Researcher: The target is a bacterial Gfo/Idh/MocA-like oxidoreductase N-terminal domain-containing protein.

Target sequence: MQKSKVGIIGCGKISGIYLQRCKLFEILDVVACADIDIEKAKKRVKEFNVPKACSVEELLCDGEIEIIVNLTIPQAHAEENVGQR

Starting nanobody, numbered sequentially: QVQLQESGGGLVQTGGSLRLSCKASGRTSSITQMAWSRQAPGKQREFVASIVYLSSFPYYSGSVKGRFTVSRDNAKETVYLQMNDLKPEDSAVYYCAAVGGGIIAQRVRFFDYWGRGTQVTVSS

Computed backbone of the complex, before any changes:
């Protein structure tokens, strides 16, 4: 089964929860994490065995990534209100 | 919900120009990306261009890069597609699409909301 390639922008605490959840889905493969603080991205890629930590611009320009999840904006942090949607 | 309405389609000669508009209404604050796709008779729907709200970062398919420009008017909740140097193979129904929830989609199958489409016909 070929998985959809996912990139993550924002490697703070929410990214840990998100990366854990992505392992539960057979069709998703997180291939890159990006943060303006590259050390946060490097920590998350090591922790979750993600192939690449990169800049936000590099992530946006990577044509192999099919879905990008931007965890730095309030809409991404509203997952606790999913039932209201 | 988000509702999308396209306008600006029509008949134009080869080499001509058209500008498409897509106005978003409803829960527009949730939108993170708007996009254009197109579908010609007998063909699959294909990606044309998109614009990411985070930085107004544009994406273009190879077939339209250099000829089409996507842009955004935040005040009017409207995205435009300027189409220059049009060719007969550009004839299609053009659809506006949108993505929300912090998602930036790089494939048509991941777009959340769709307009009804506007016809573009380029005559030889």

Modeller: Every structure and binding change here is a computed prediction, unconfirmed by measurement.

Researcher: Do I103->V, Q106->W and F110->Y together cost us anything in binding?

Modeller: Yes, predicted binding falls sharply. In the binder's CDR3, I103 rests against target I67 and V69, Q106 against I65 and E66, and F110 against I67. The variant has no reliable pose, and the substitutions cannot be judged separately.

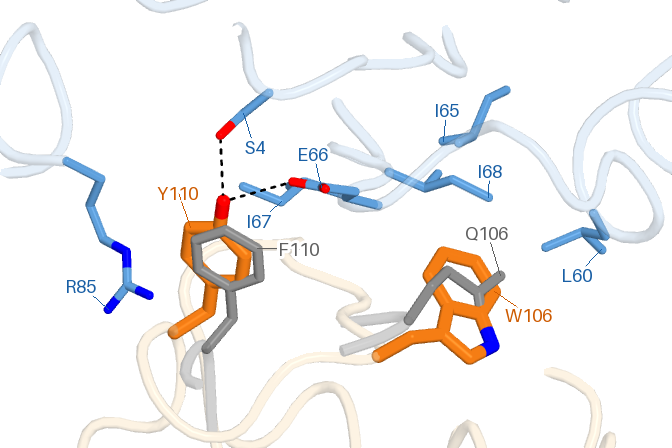
Q106->W and F110->Y near target I65, E66 and I67, with old side chains gray, new ones orange and target residues blue. Only one of the repeated predictions is pictured each time, with dashes for its possible hydrogen bonds; the description keeps to bonds found in a majority of the models.

Researcher: Does binding get worse or better with G102->Y?

Modeller: Much worse, most likely. Binder G102 makes a backbone hydrogen bond with target N70, and with tyrosine no convincing complex emerges. A large ring may not fit where the backbones approach so closely.

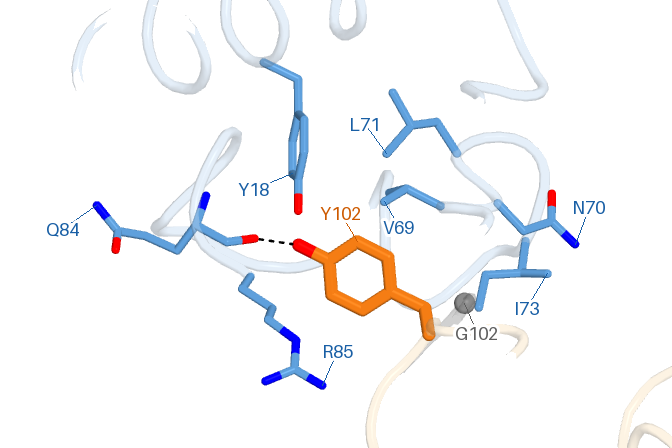
G102->Y near target Y18, V69 and N70.

Researcher: If S55->T and I104->L were made, would binding suffer?

Modeller: Yes, severely, by prediction. Binder S55 in CDR2 only grazes target L60, while I104 packs against target I68 and hydrogen-bonds to its backbone. The variant's placement is uncertain. I suspect the more engaged position, 104, but the pair leaves that open.

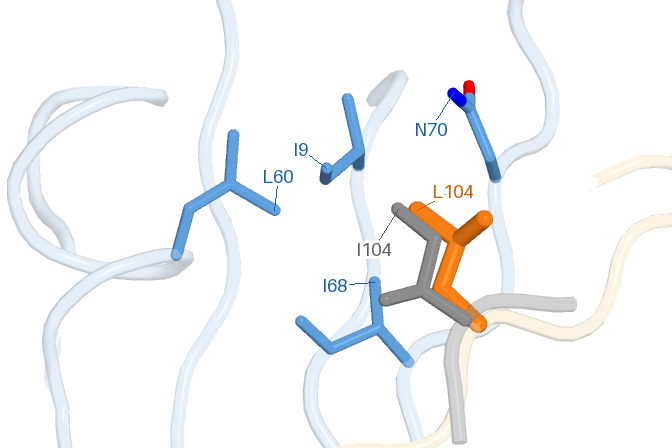
I104->L near target I9, L60 and I68.

Researcher: Do S55->R and S56->D cost us anything?

Modeller: No, the pair gains predicted binding and enters the parent sequence, the best so far, on which later steps build. Binder R55 trades serine's faint touch on target L60 for packing against V56, plausibly using its long hydrocarbon stem. Position 56 of the binder has no lasting contact either way, so its share is unknown.

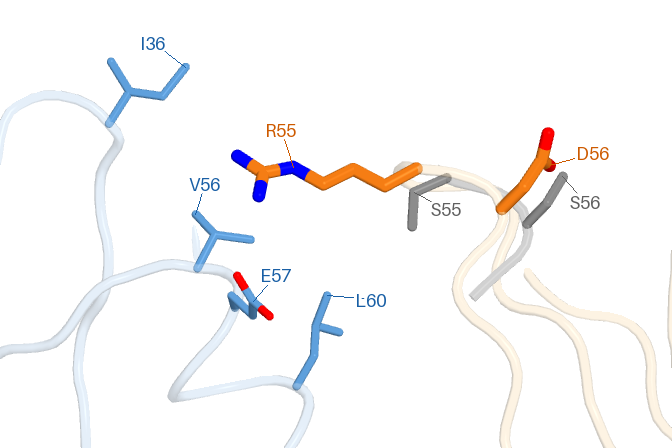
S55->R and S56->D near target V56, E57 and L60.

Researcher: Is binding worse or better with F57->Y, A105->V and R109->S?

Modeller: Worse, most likely. Binder 57 still lies against target L60 and C61, and 105 still brushes E66. But S109 loses arginine's salt bridge to target E66, while binder Q106 and R107 lose packing on I65 and E66 respectively. A looser hold around that glutamate may explain it.

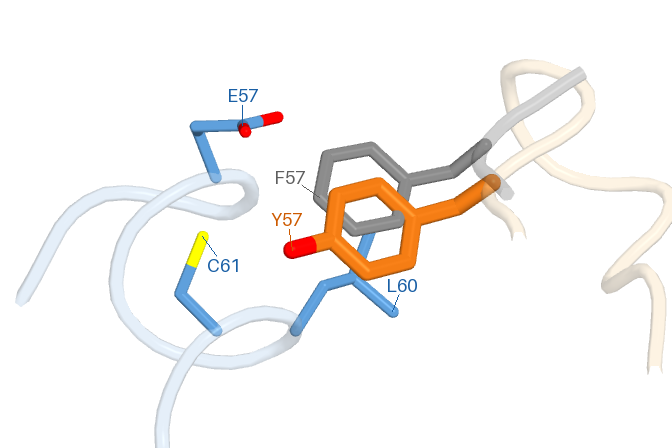
F57->Y near target E57, L60 and C61.

Researcher: Would binding suffer with V52->A, L54->I and Q106->R?

Modeller: No, it is predicted to improve, and all three join the parent sequence. Binder L54 only skims the target, whereas I54 packs against its hydrophobic I9 and L60. R106 gives up packing on target I65, keeps its E66 contacts and hydrogen-bonds to the backbone of L60 and D62, which suits a long hydrogen-bond donor. Binder 52 makes no consistent contact. The credit belongs to the set.

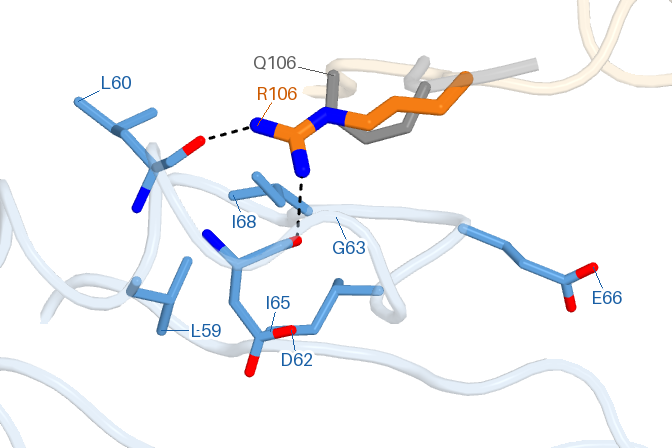
Q106->R near target L60, D62 and E66.

Researcher: Does R107->H cost us anything?

Modeller: No cost; predicted binding holds, and the parent sequence stays. Binder H107 loses arginine's salt bridge to target E66 but still packs against it, suggesting this bridge is dispensable.

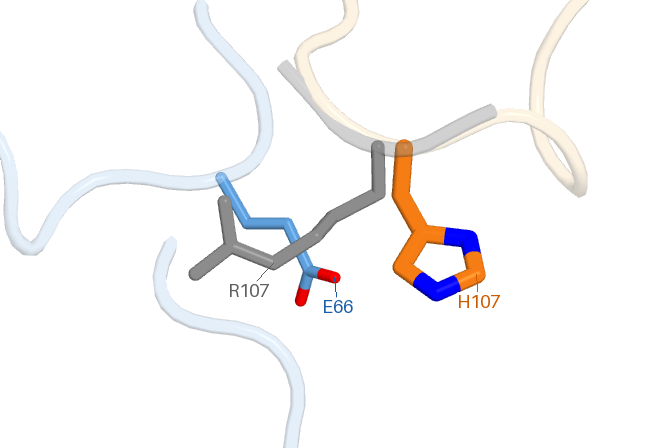
R107->H beside target E66.

Researcher: Do A105->I, R106->L and R107->Y make binding worse or better?

Modeller: Far worse, most likely. Binder A105 just brushes target E66, R106 hydrogen-bonds to the nearby backbone, and R107 pairs with E66's charge. No dependable pose remains. Swapping both arginines for more hydrophobic residues may suit this acidic patch poorly.

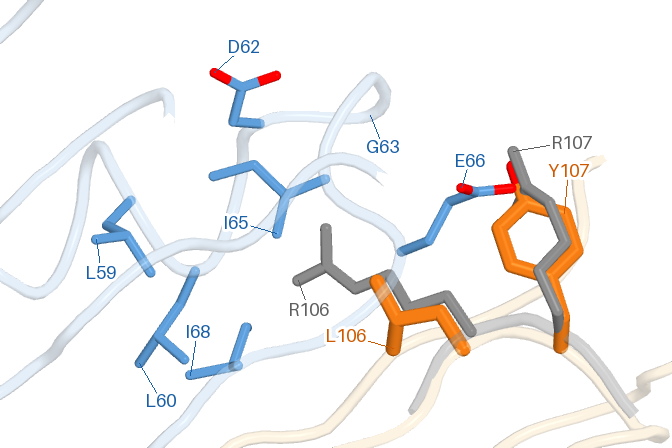
R106->L and R107->Y near target D62, I65 and E66.

Researcher: If I54->L, I103->V and R106->Q were made, would binding suffer?

Modeller: No, it is expected to hold steady, and the parent sequence is unchanged. Binder L54 keeps target L60 but loses I9. Position 103 goes from packing on target V69 and R85 to grazing I67 and I68. Q106 loses the bonds to L60 and D62 but regains I65, while binder R107 gains a hydrogen bond to target G63's backbone, perhaps compensating. So neither I54 nor R106 looks essential.

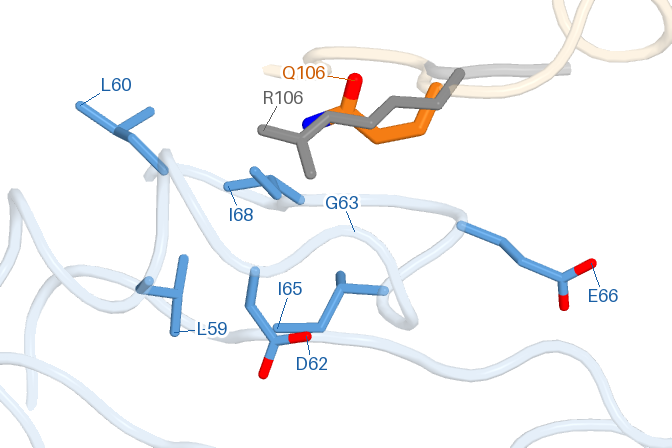
R106->Q near target L60, D62, I65 and E66.

Researcher: Does Q33->D cost us any binding?

Modeller: No, it gains binding in the prediction and is carried forward. Neither side chain at this CDR1 position stays in contact with the target. Elsewhere, binder I103 gains packing on target I67, and F110 on E66. The effect may be indirect, through loop positioning, but the contacts do not show how.

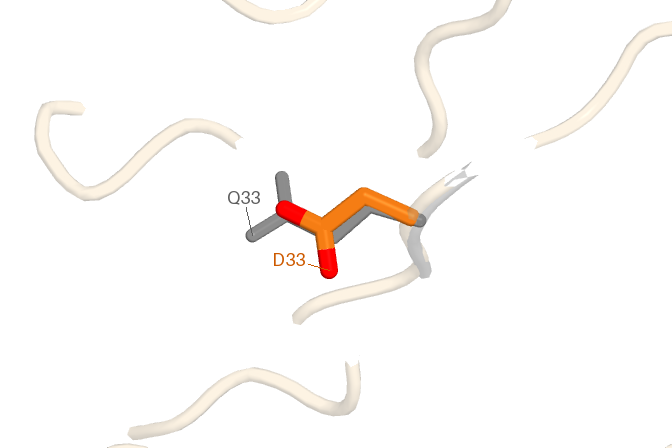
Q33->D, with no target residue close enough to draw.

Researcher: Is binding worse or better with S30->L, Y59->Q and F110->P?

Modeller: Much worse, most likely, with no trustworthy pose. Binder S30 grazes target Q75, Y59 packs on G63 and hydrogen-bonds to its backbone, and F110 covers E66 and I67. Losing both rings could remove useful surface, and proline could distort CDR3.

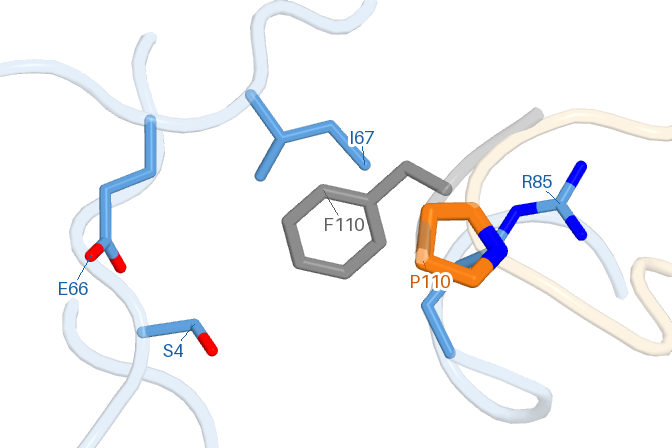
F110->P overlaid on the earlier design's pose, near target E66, I67 and R85.

Researcher: Would binding suffer with F57->N, G101->N and F110->W?

Modeller: No, it should hold steady by prediction, so the parent sequence stands. Binder N57 keeps target L60 but loses C61, and N101 packs on Q75, which glycine only skims. W110 keeps E66 and I67, reaches V82 and R85, and hydrogen-bonds with E66 and R85. Binder R106 gains a bond to I65's backbone, but R107 loses its salt bridge and R109 its hydrogen bond to target S4. Gains and losses may cancel.

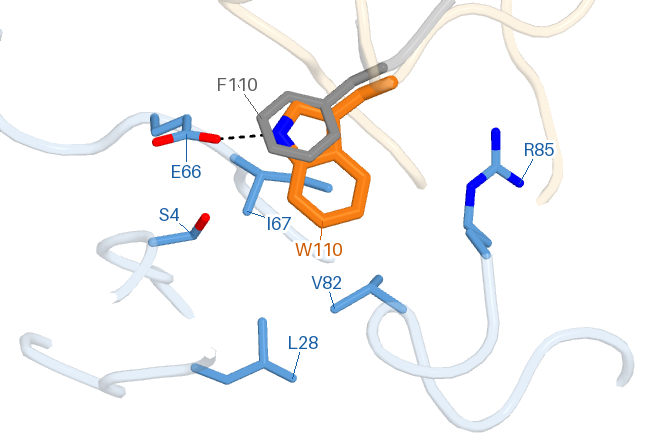
F110->W near target E66, I67, V82 and R85.

Researcher: Do S29->R, G102->Y and R106->E cost us anything?

Modeller: Yes, much of the predicted binding is lost, along with any clear pose. Binder S29 is only lightly against target Q75. Tyrosine at 102, opposite target N70, is already damaging alone and could suffice. E106 also puts negative charge where arginine sat near target D62 and E66, which may repel it.

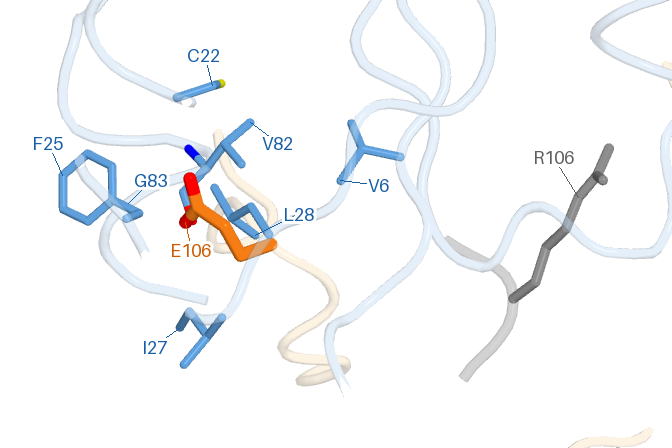
R106->E overlaid on the earlier design's pose, with target V6, F25, I27 and L28 among the residues drawn.

Researcher: Does binding get worse or better with R107->K?

Modeller: Most likely neither, and the parent sequence keeps arginine. Binder K107 packs on target E66 without the salt bridge, despite its charge, and binder F110 slips off E66. As with histidine, the bridge seems optional.

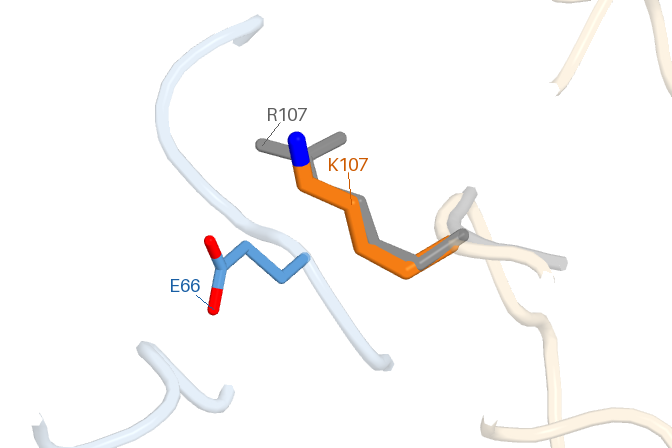
R107->K beside target E66.

Researcher: If T32->S and I54->L were made, would binding suffer?

Modeller: No, predicted binding stays level, and neither is adopted. Binder 32 loses a marginal touch on target I73, and L54 again keeps L60 without I9. Either hydrophobic isomer apparently serves at 54.

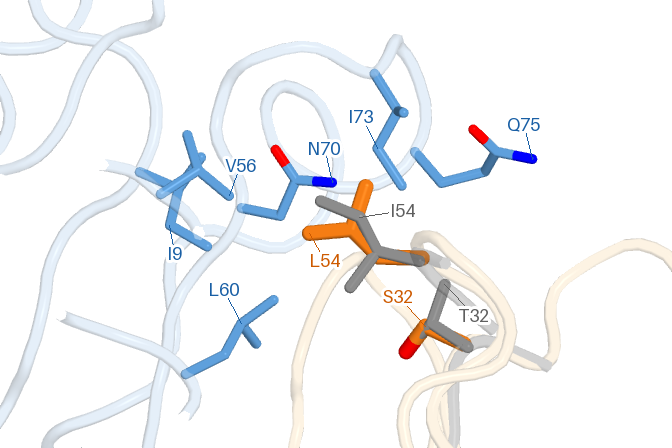
I54->L and T32->S near target I9, L60 and I73.

Researcher: Does G102->L cost us anything?

Modeller: Yes, predicted binding drops. Binder L102 keeps the backbone bond to target N70 and adds packing on Y18, V69, I73, Q75 and A76, so the contacts alone do not explain the loss. Given tyrosine's larger penalty, I infer that this spot needs glycine's small size or flexibility.

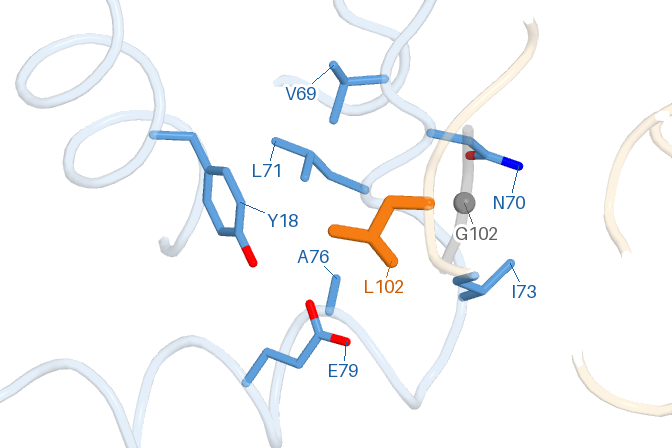
G102->L near target Y18, V69, N70 and I73.

Researcher: Is binding worse or better with S29->N, I104->V and R109->Y?

Modeller: Far worse, most likely. Binder N29 loses serine's slight contact with target Q75. The shorter V104 keeps its backbone bond to I68 but no longer packs against it. Y109 loses arginine's links to target S4 and E66, and binder F110 also leaves E66. Hydrophobic and charged contacts disappear together, and either loss could matter.

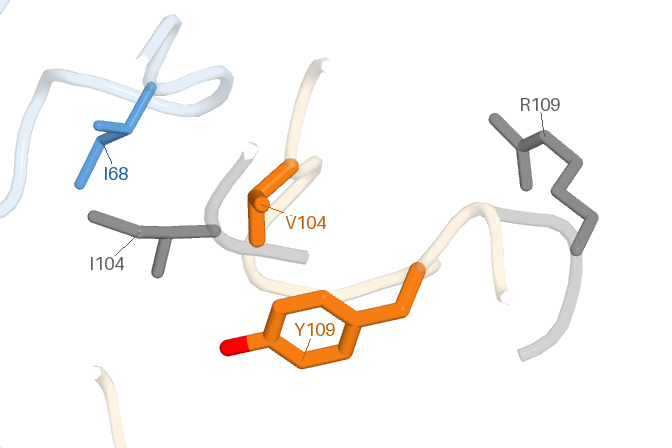
I104->V and R109->Y, with the old binder overlaid on the new pose and target I68 drawn.

Researcher: Would binding suffer with R55->T and R107->Q?

Modeller: Yes, it is predicted to suffer. Binder T55 leaves target V56 and merely grazes L60, while Q107 keeps packing on E66 without the salt bridge. Binder I54 shifts from L60 to I73, T32 gains I73 and Q75, and Y59 loses its bond to G63. Since other replacements at 107 are tolerated, I suspect position 55, though it is never changed alone.

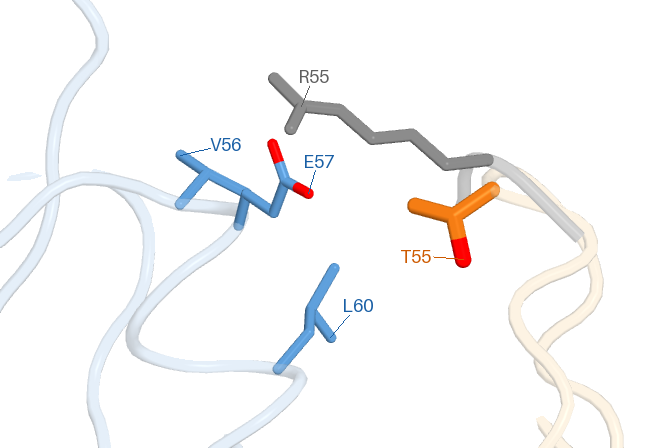
R55->T near target V56, E57 and L60.

Researcher: Which design comes out best overall?

Modeller: The parent sequence carrying Q33->D, V52->A, L54->I, S55->R, S56->D and Q106->R. It is predicted to bind far better than the start, with a confidently modelled interface.

Final sequence: QVQLQESGGGLVQTGGSLRLSCKASGRTSSITDMAWSRQAPGKQREFVASIAYIRDFPYYSGSVKGRFTVSRDNAKETVYLQMNDLKPEDSAVYYCAAVGGGIIARRVRFFDYWGRGTQVTVSS

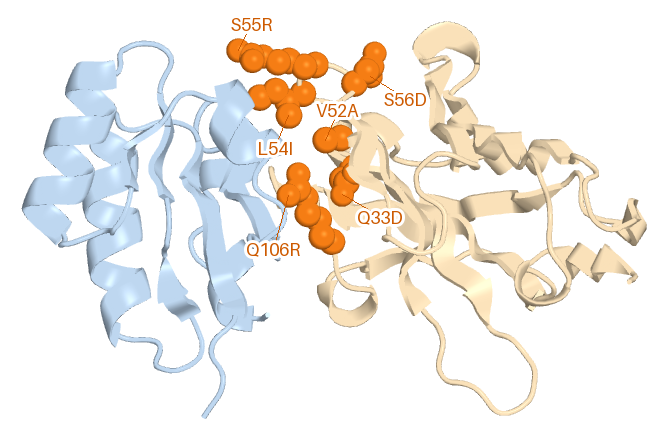
The final complex, with the target pale blue, the binder pale orange and side chains that differ from the start as orange spheres.

Researcher: What does this target want from a binder?

Modeller: The predictions favor a CDR3 running alongside the target's strand, with binder 102, 104 and 106 making backbone hydrogen bonds to target N70, I68 and E66. They favor glycine at 102, isoleucine at 104 against I68, and a hydrophobic residue at 103 against I67 and V69.

Around target E66, they favor arginine or glutamine at binder 106, arginine at 109 and an aromatic ring at 110. Binder 107 accepts arginine, lysine or histidine, and binder D112 pairs with target R85.

In CDR2, they favor isoleucine or leucine at 54 against target L60, arginine at 55 against V56, and tyrosine at 59 against G63. Binder F57 covers L60 and C61 but seems replaceable. Aspartate at binder 33 helps without a direct contact.

The clearest thing to avoid is bulk at 102, even when it adds contacts. Replacing I104 or R109, or putting hydrophobic or acidic residues at 106, also accompanies predicted losses, though only in combination with other substitutions.